Researcher: The target is a dTTP/UTP pyrophosphatase from Mesoaciditogaceae, and the binder is a 68-residue miniprotein.

Target: MSMITLASSSPRRKDLLEKLFKEIEIVYPDVDESILEFESARNMVLRLSKMKATSIKRDNIVIGADTTVEIEGKILGKPKDEFEAYEMLKLLSGKWHTVHTGICATLKDKIINFVESTRVKFYVLDDETINNYIKTGSPMDKAGAYGIQEDLGMILVERIEGDFFTIIGLPVSRLWWEMKENNFI

Starting binder: MIRISREEIEKRIAENNADHKPVAVEAEDDEGESEYDVYKDEDGNYHVFGYEDGEQVEYDEDEVEFLD

In silico complex, binder last:
Amino acid sequence: MSMITLASSSPRRKDLLEKLFKEIEIVYPDVDESILEFESARNMVLRLSKMKATSIKRDNIVIGADTTVEIEGKILGKPKDEFEAYEMLKLLSGKWHTVHTGICATLKDKIINFVESTRVKFYVLDDETINNYIKTGSPMDKAGAYGIQEDLGMILVERIEGDFFTIIGLPVSRLWWEMKENNFI
Amino acid sequence: MIRISREEIEKRIAENNADHKPVAVEAEDDEGESEYDVYKDEDGNYHVFGYEDGEQVEYDEDEVEFLD
């Protein structure tokens, strides 16, 4: 079968996968995404991506993913409202943080599960920049209240160290080579 | 037996400014090399956590060897 099932509602992940595979089915599993006490950001995205993928039963490849932002040991999910988005962007301003993306791919009895992490540095952001970005609505569906490639989000990042696509939410190059090495493709 | 470097734990804590927050640390175990979560409490003791079948497990002192 040539169809791939993506257990994610992220349009960004869908767009990336469509560049590699002809047919993508979108499914979003109903899994408990609560953070566990004493759980690190890396193990959280590893666990959640696996829960998402393994909860979906298909004969074809199923891909689950989870992305978060970590700064000074604090995990930043999607902001609940504009005030939280402002607080997140203010916290990230002028600092390095890490974006972690967990990926799980299943095919029959085979499983691939890994985390990619990329370091990201923000410029020092003034309130006008932050508020103008929030007004676009773009922050609200993204971990850490930002996306590097969309609208005013493109001006926030000074530097990255690591895989660019991890920031988007799907480390496509590592995923492709892991799948090839494990005979998924 | 989980074998974890104290030096690596402290490195991960320092890198994240993560005092009294969990950090991910690679360690050697019977399966080879795995990643665990380590929390350093207020008394300076390490607590080691792993994940089995989606559930968090804390390991006892006789299950963990800390390396210098």

Where is the site?

Modeller: It covers the target's loop from L36 to S40, the following helix from R42 to T54, and a turn with flanking strands from E70 to K74. All structures and binding effects here are computed, however plausible, and none is measured.

Researcher: Each mutant is built on the best design so far and compared with it. Binder strand residue A24 touches target R42. Does A24→V gain or lose affinity?

Modeller: It loses predicted affinity. Valine still meets R42, so its branched bulk may fit less well, though the contacts don't settle it.

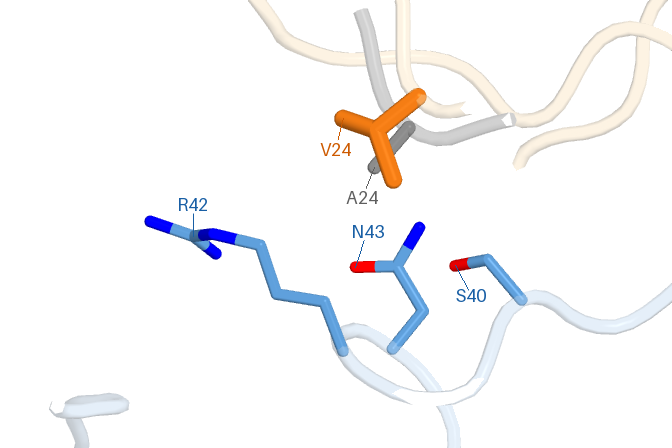
A24→V beside target S40, R42 and N43, with the old side chain gray, the new one orange and target residues blue. These views use one predicted model apiece and draw its polar contacts as dashes; only those that persist from model to model count as bonds in the text.

Researcher: Binder loop residue P22 rests against target F38 and E39. Is P22→L tolerated?

Modeller: No, modelled affinity falls. Leucine reaches both residues, but binder K21 leaves target G73. Proline's rigid ring probably helps shape this loop.

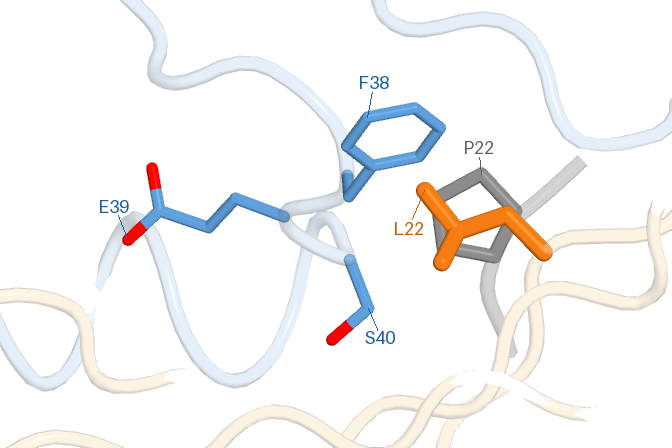
P22→L near target F38, E39 and S40.

Researcher: On a binder strand, D37 touches target E39 and hydrogen-bonds to the S40 backbone and the S40 and N43 side chains. Binder Y39 contacts target F38. What's the likely effect of D37→N + Y39→Q?

Modeller: Likely a large loss, with no reliable binding arrangement. A charged hydrogen-bond acceptor and an aromatic contact change together, so neither can be blamed alone.

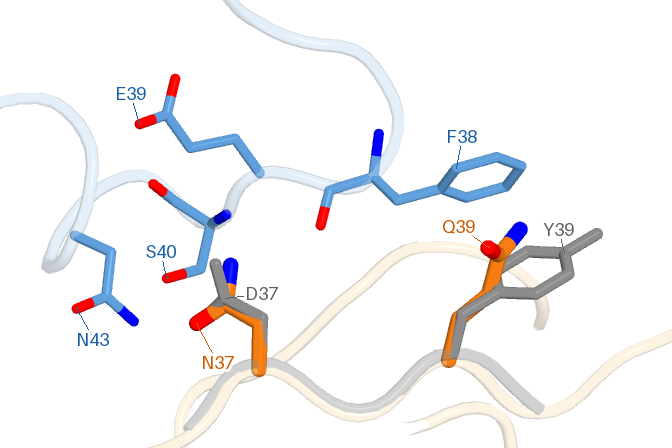
D37→N + Y39→Q overlaid on the earlier design's pose, with target F38, E39, S40 and N43.

Researcher: Binder strand residue F49 also lies against target F38. Any benefit from F49→M?

Modeller: None, it's a predicted liability. Methionine keeps the contact, but a flexible chain presumably matches F38 less well than a flat ring does.

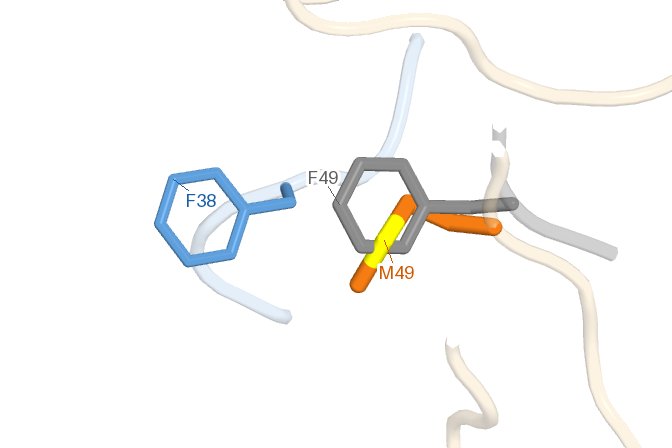
F49→M beside target F38.

Researcher: Does D37→E + F49→K, changing the binder's partners for target S40, N43 and F38, raise or lower affinity?

Modeller: It lowers predicted affinity sharply, leaving the placement uncertain. Glutamate may overshoot the hydrogen-bond donors, and lysine would put charge against a hydrophobic ring.

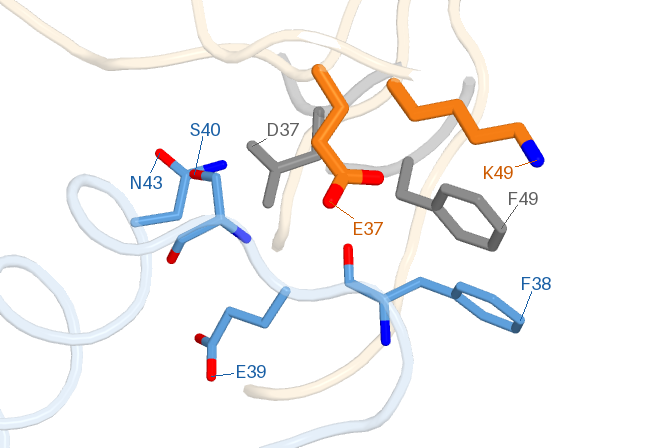
D37→E + F49→K near target F38, E39, S40 and N43.

Researcher: Binder loop residue N17 touches target E72. Is affinity preserved with N17→A + D37→N, which also revisits the contact with target S40 and N43?

Modeller: No, the model shows a loss. Alanine still touches E72, and asparagine retains the hydrogen bonds, perhaps weaker without the charge. Since this mutant still docks, Y39→Q probably contributes to the earlier collapse.

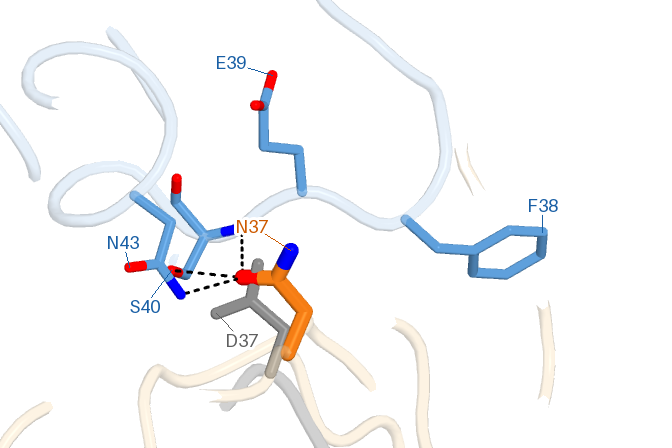
D37→N near target F38, E39, S40 and N43.

Researcher: Binder loop residue K21 meets target G73. What should we expect from K21→N + D37→W, again altering the partner of target S40 and N43?

Modeller: A large predicted loss, without a dependable pose. Tryptophan is bulky and cannot accept aspartate's hydrogen bonds, making it the likelier cause, though it isn't isolated.

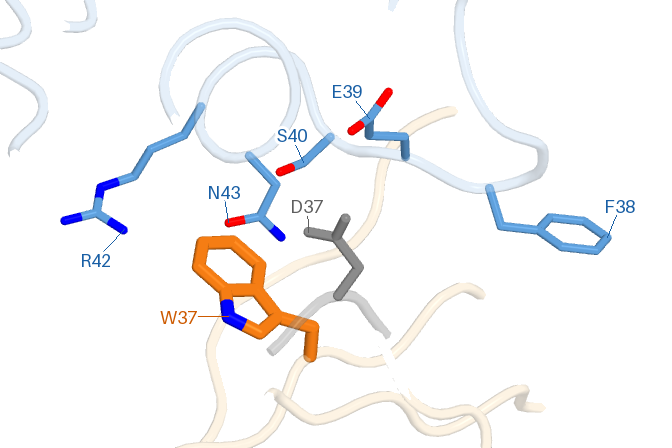
D37→W near target F38, E39, S40, R42 and N43.

Researcher: At those same positions, does K21→S + D37→S help?

Modeller: No, it's predicted to hurt. Binder S21 hydrogen-bonds to the target's G73 backbone, and binder S37 keeps the bonds to target S40 and N43 but loses the surrounding close contacts. A small acceptor seems to preserve the pose while filling the space less well.

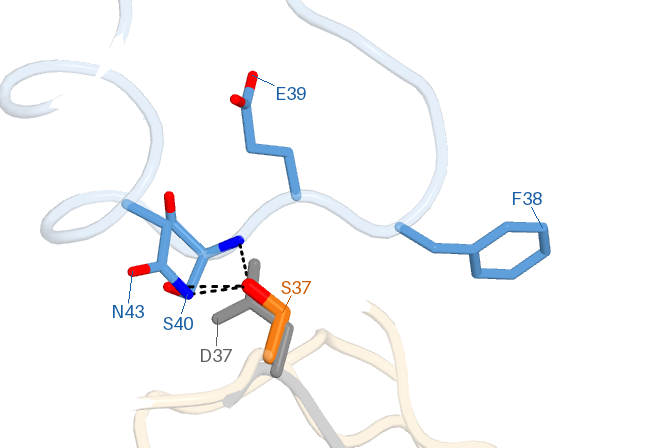
D37→S near target F38, E39, S40 and N43.

Researcher: Back at the contacts with target S40, N43 and F38, is D37→E + F49→I a gain or a loss?

Modeller: A severe computed loss, with no convincing complex. Keeping position 49 hydrophobic doesn't rescue it. Both glutamate mutants fare this way, suggesting length matters, although both also remove F49.

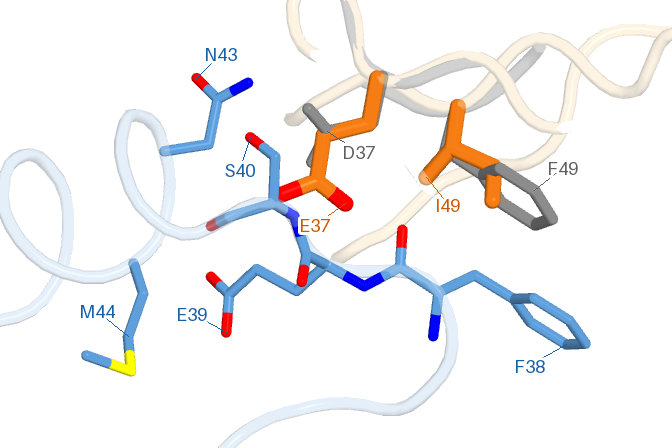
D37→E + F49→I overlaid on the earlier design's pose, with target F38, E39, S40, N43 and M44.

Researcher: Binder strand residue Q56 touches target L36 and hydrogen-bonds to the target's E37 backbone. Is Q56→R tolerated?

Modeller: Yes, and predicted affinity even improves. Arginine keeps those contacts, reaches target E39 and adds a hydrogen bond to the target's F38 backbone. A long, positive donor plausibly suits this acidic loop. Binder Y51 also gains a hydrogen bond to E39. This becomes the best design so far.

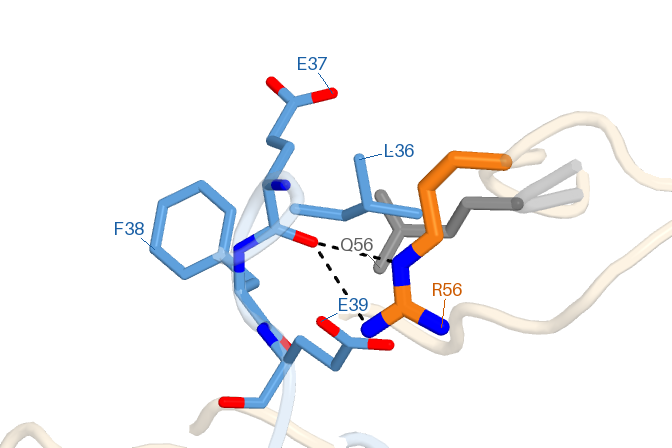
Q56→R beside target L36, E37, F38 and E39.

Researcher: Binder D37 still bonds to target S40 and N43, and binder F49 now touches target E37 as well as F38. What's the likely effect of D37→P + F49→L?

Modeller: Likely a heavy loss, and the model cannot place it with confidence. Proline has no side-chain acceptor and may distort the strand, while leucine removes the aromatic ring.

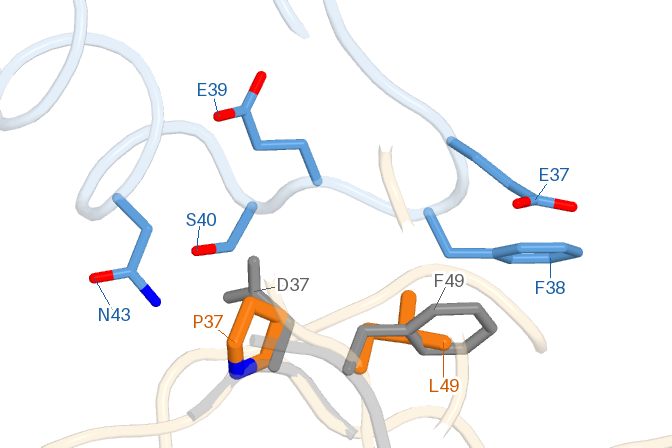
D37→P + F49→L overlaid on the earlier design's pose, with target E37, F38, E39, S40 and N43.

Researcher: Binder P22 sits against target F38 and E39. Binder strand residue Y51 contacts target L36 and R47 and hydrogen-bonds to E39. Any benefit from P22→K + Y51→S?

Modeller: None, predicted binding is far weaker and no clear pose emerges. Loosening the loop and shrinking the tyrosine could both contribute.

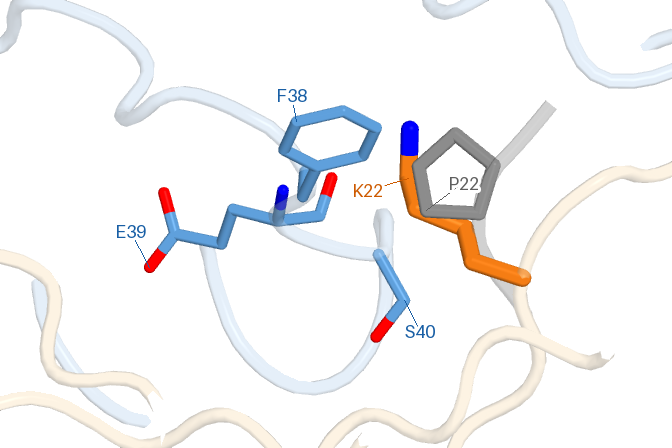
P22→K near target F38, E39 and S40.

Researcher: Binder strand residue Y36 only grazes target N43. Does Y36→Q + Y51→I, again replacing the partner of target L36, E39 and R47, gain or lose affinity?

Modeller: It loses modelled affinity. Binder Q36 makes a backbone hydrogen bond to N43. Isoleucine keeps L36 and R47 but cannot hydrogen-bond to E39. Like charges also approach: binder R12 with target R42, and binder D37 with target E39. The missing hydroxyl and that repulsion may explain the loss.

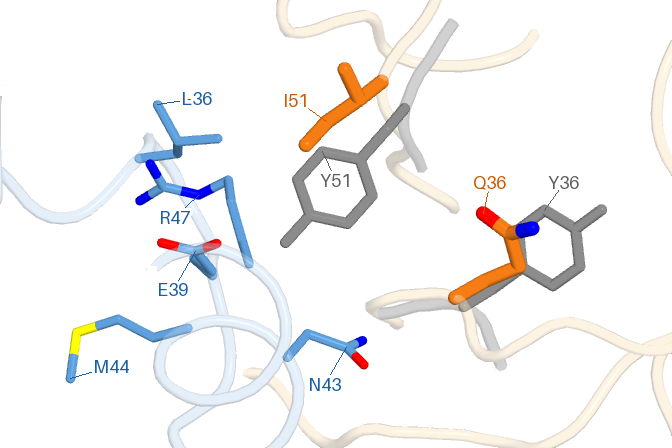
Y36→Q + Y51→I near target L36, E39, N43, M44 and R47.

Researcher: Binder K21 touches target G73, while binder loop residue G54 has no lasting contact. Is K21→Y + G54→F tolerated?

Modeller: Yes, with a predicted gain. Tyrosine spans target G73 and K74, and phenylalanine settles against K50 and M51 on the target's helix. Both rings probably cover exposed nonpolar surface, including lysine's hydrocarbon stem, but their shares can't be separated. Both mutations carry forward.

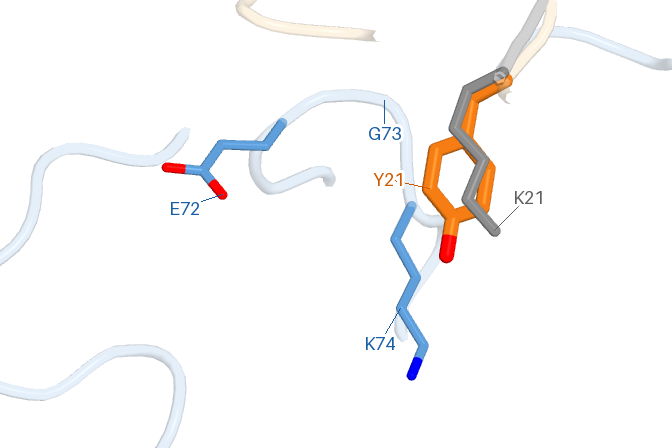
K21→Y beside target E72, G73 and K74.

Researcher: Binder R56 contacts target L36 and E39 and bonds to the target's E37 and F38 backbones. What would R56→A do?

Modeller: It likely weakens binding greatly. Alanine keeps only L36, and binder Y51 loses its hydrogen bonds to target E39 and N43. Arginine appears both to grip the target's loop and to steady that tyrosine.

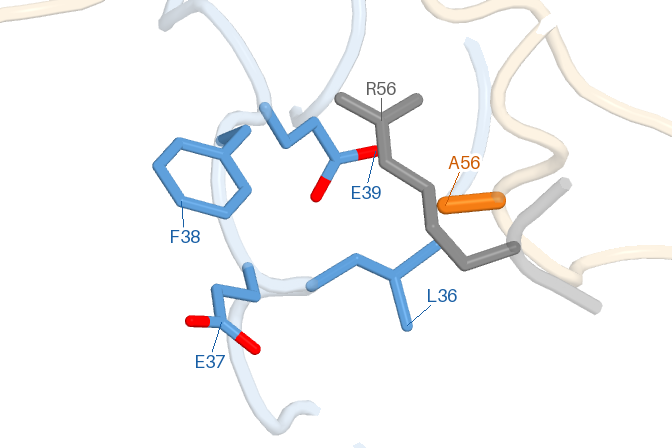
R56→A beside target L36, E37, F38 and E39.

Researcher: Binder helix residue N16 brushes target E70, E72 and G73, and binder strand residue E58 makes no steady contact. Any benefit from N16→L + E58→R?

Modeller: Yes, a predicted benefit. Leucine rests against E70, and binder Y36 gains a backbone hydrogen bond to target N43. Arginine makes no steady contact, though it might ease repulsion from the target's acidic loop. Neither mutation is isolated, and both are kept.

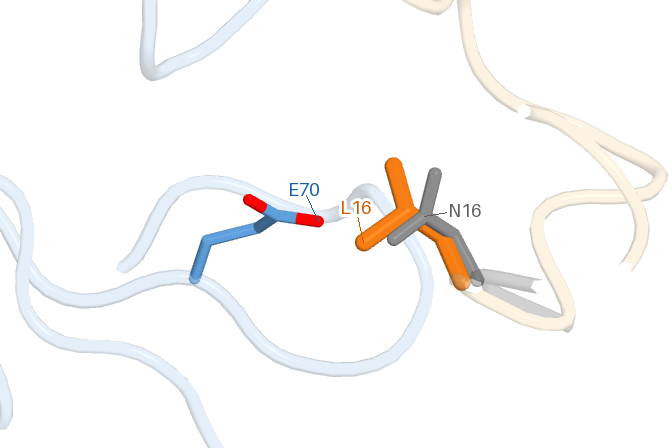
N16→L beside target E70.

Researcher: Binder N17 now only skims target E72. Does N17→S gain or lose affinity?

Modeller: Neither, by the prediction. Serine sits more firmly against E72, but this peripheral contact seems to matter little. Asparagine stays.

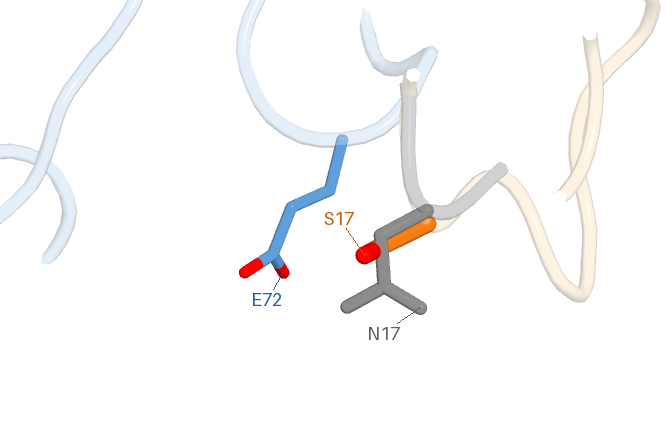
N17→S beside target E72.

Researcher: Is N17→I + F49→Y tolerated, at that light contact with target E72 and the ring facing target F38?

Modeller: No, computed affinity drops. Isoleucine hardly reaches E72, and tyrosine still meets F38. Burying a hydroxyl might be costly, but the contacts show no clear cause.

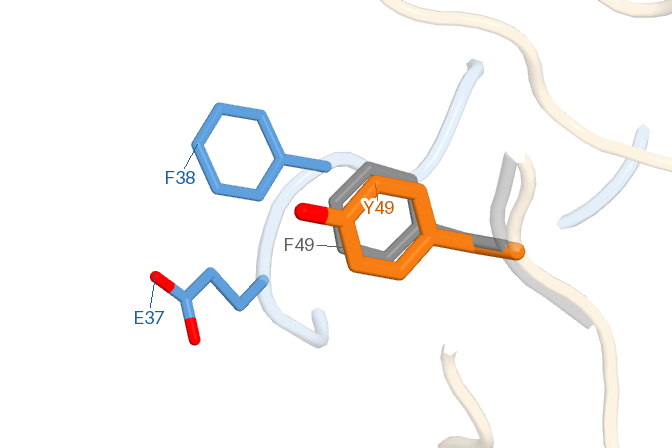
F49→Y beside target E37 and F38.

Researcher: Which design is best overall?

Modeller: The one carrying N16→L + K21→Y + G54→F + Q56→R + E58→R. It has a confidently modelled interface and is predicted to bind far better than the start.

Final binder: MIRISREEIEKRIAELNADHYPVAVEAEDDEGESEYDVYKDEDGNYHVFGYEDFERVRYDEDEVEFLD

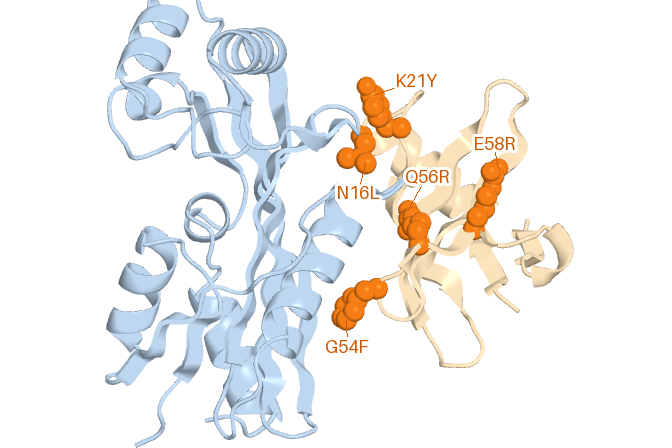
The final complex, with the target pale blue, the binder pale orange and side chains that differ from the start as orange spheres.

Researcher: What does this target want from a binder?

Modeller: The predictions favor a close fit around the target's L36 to N43. Binder D37 supplies a short, charged acceptor for target S40 and N43, while binder P22, Y39 and F49 gather rings around target F38. Binder R56 donates hydrogen bonds to the target's loop backbone, and binder Y51 offers a ring for target L36 and R47 and a hydroxyl for E39. At target R42, the design keeps a small A24 and a salt bridge from binder E35.

At the edges, the predictions favor aromatic or hydrophobic side chains at binder 16, 21 and 54, though each comes in a paired change. They disfavor shortening R56, enlarging A24, and replacing P22, F49 or Y51. Every mutant that changes D37 also fares worse, always alongside another mutation, so the computed results argue for keeping it and especially for avoiding long, bulky or proline replacements.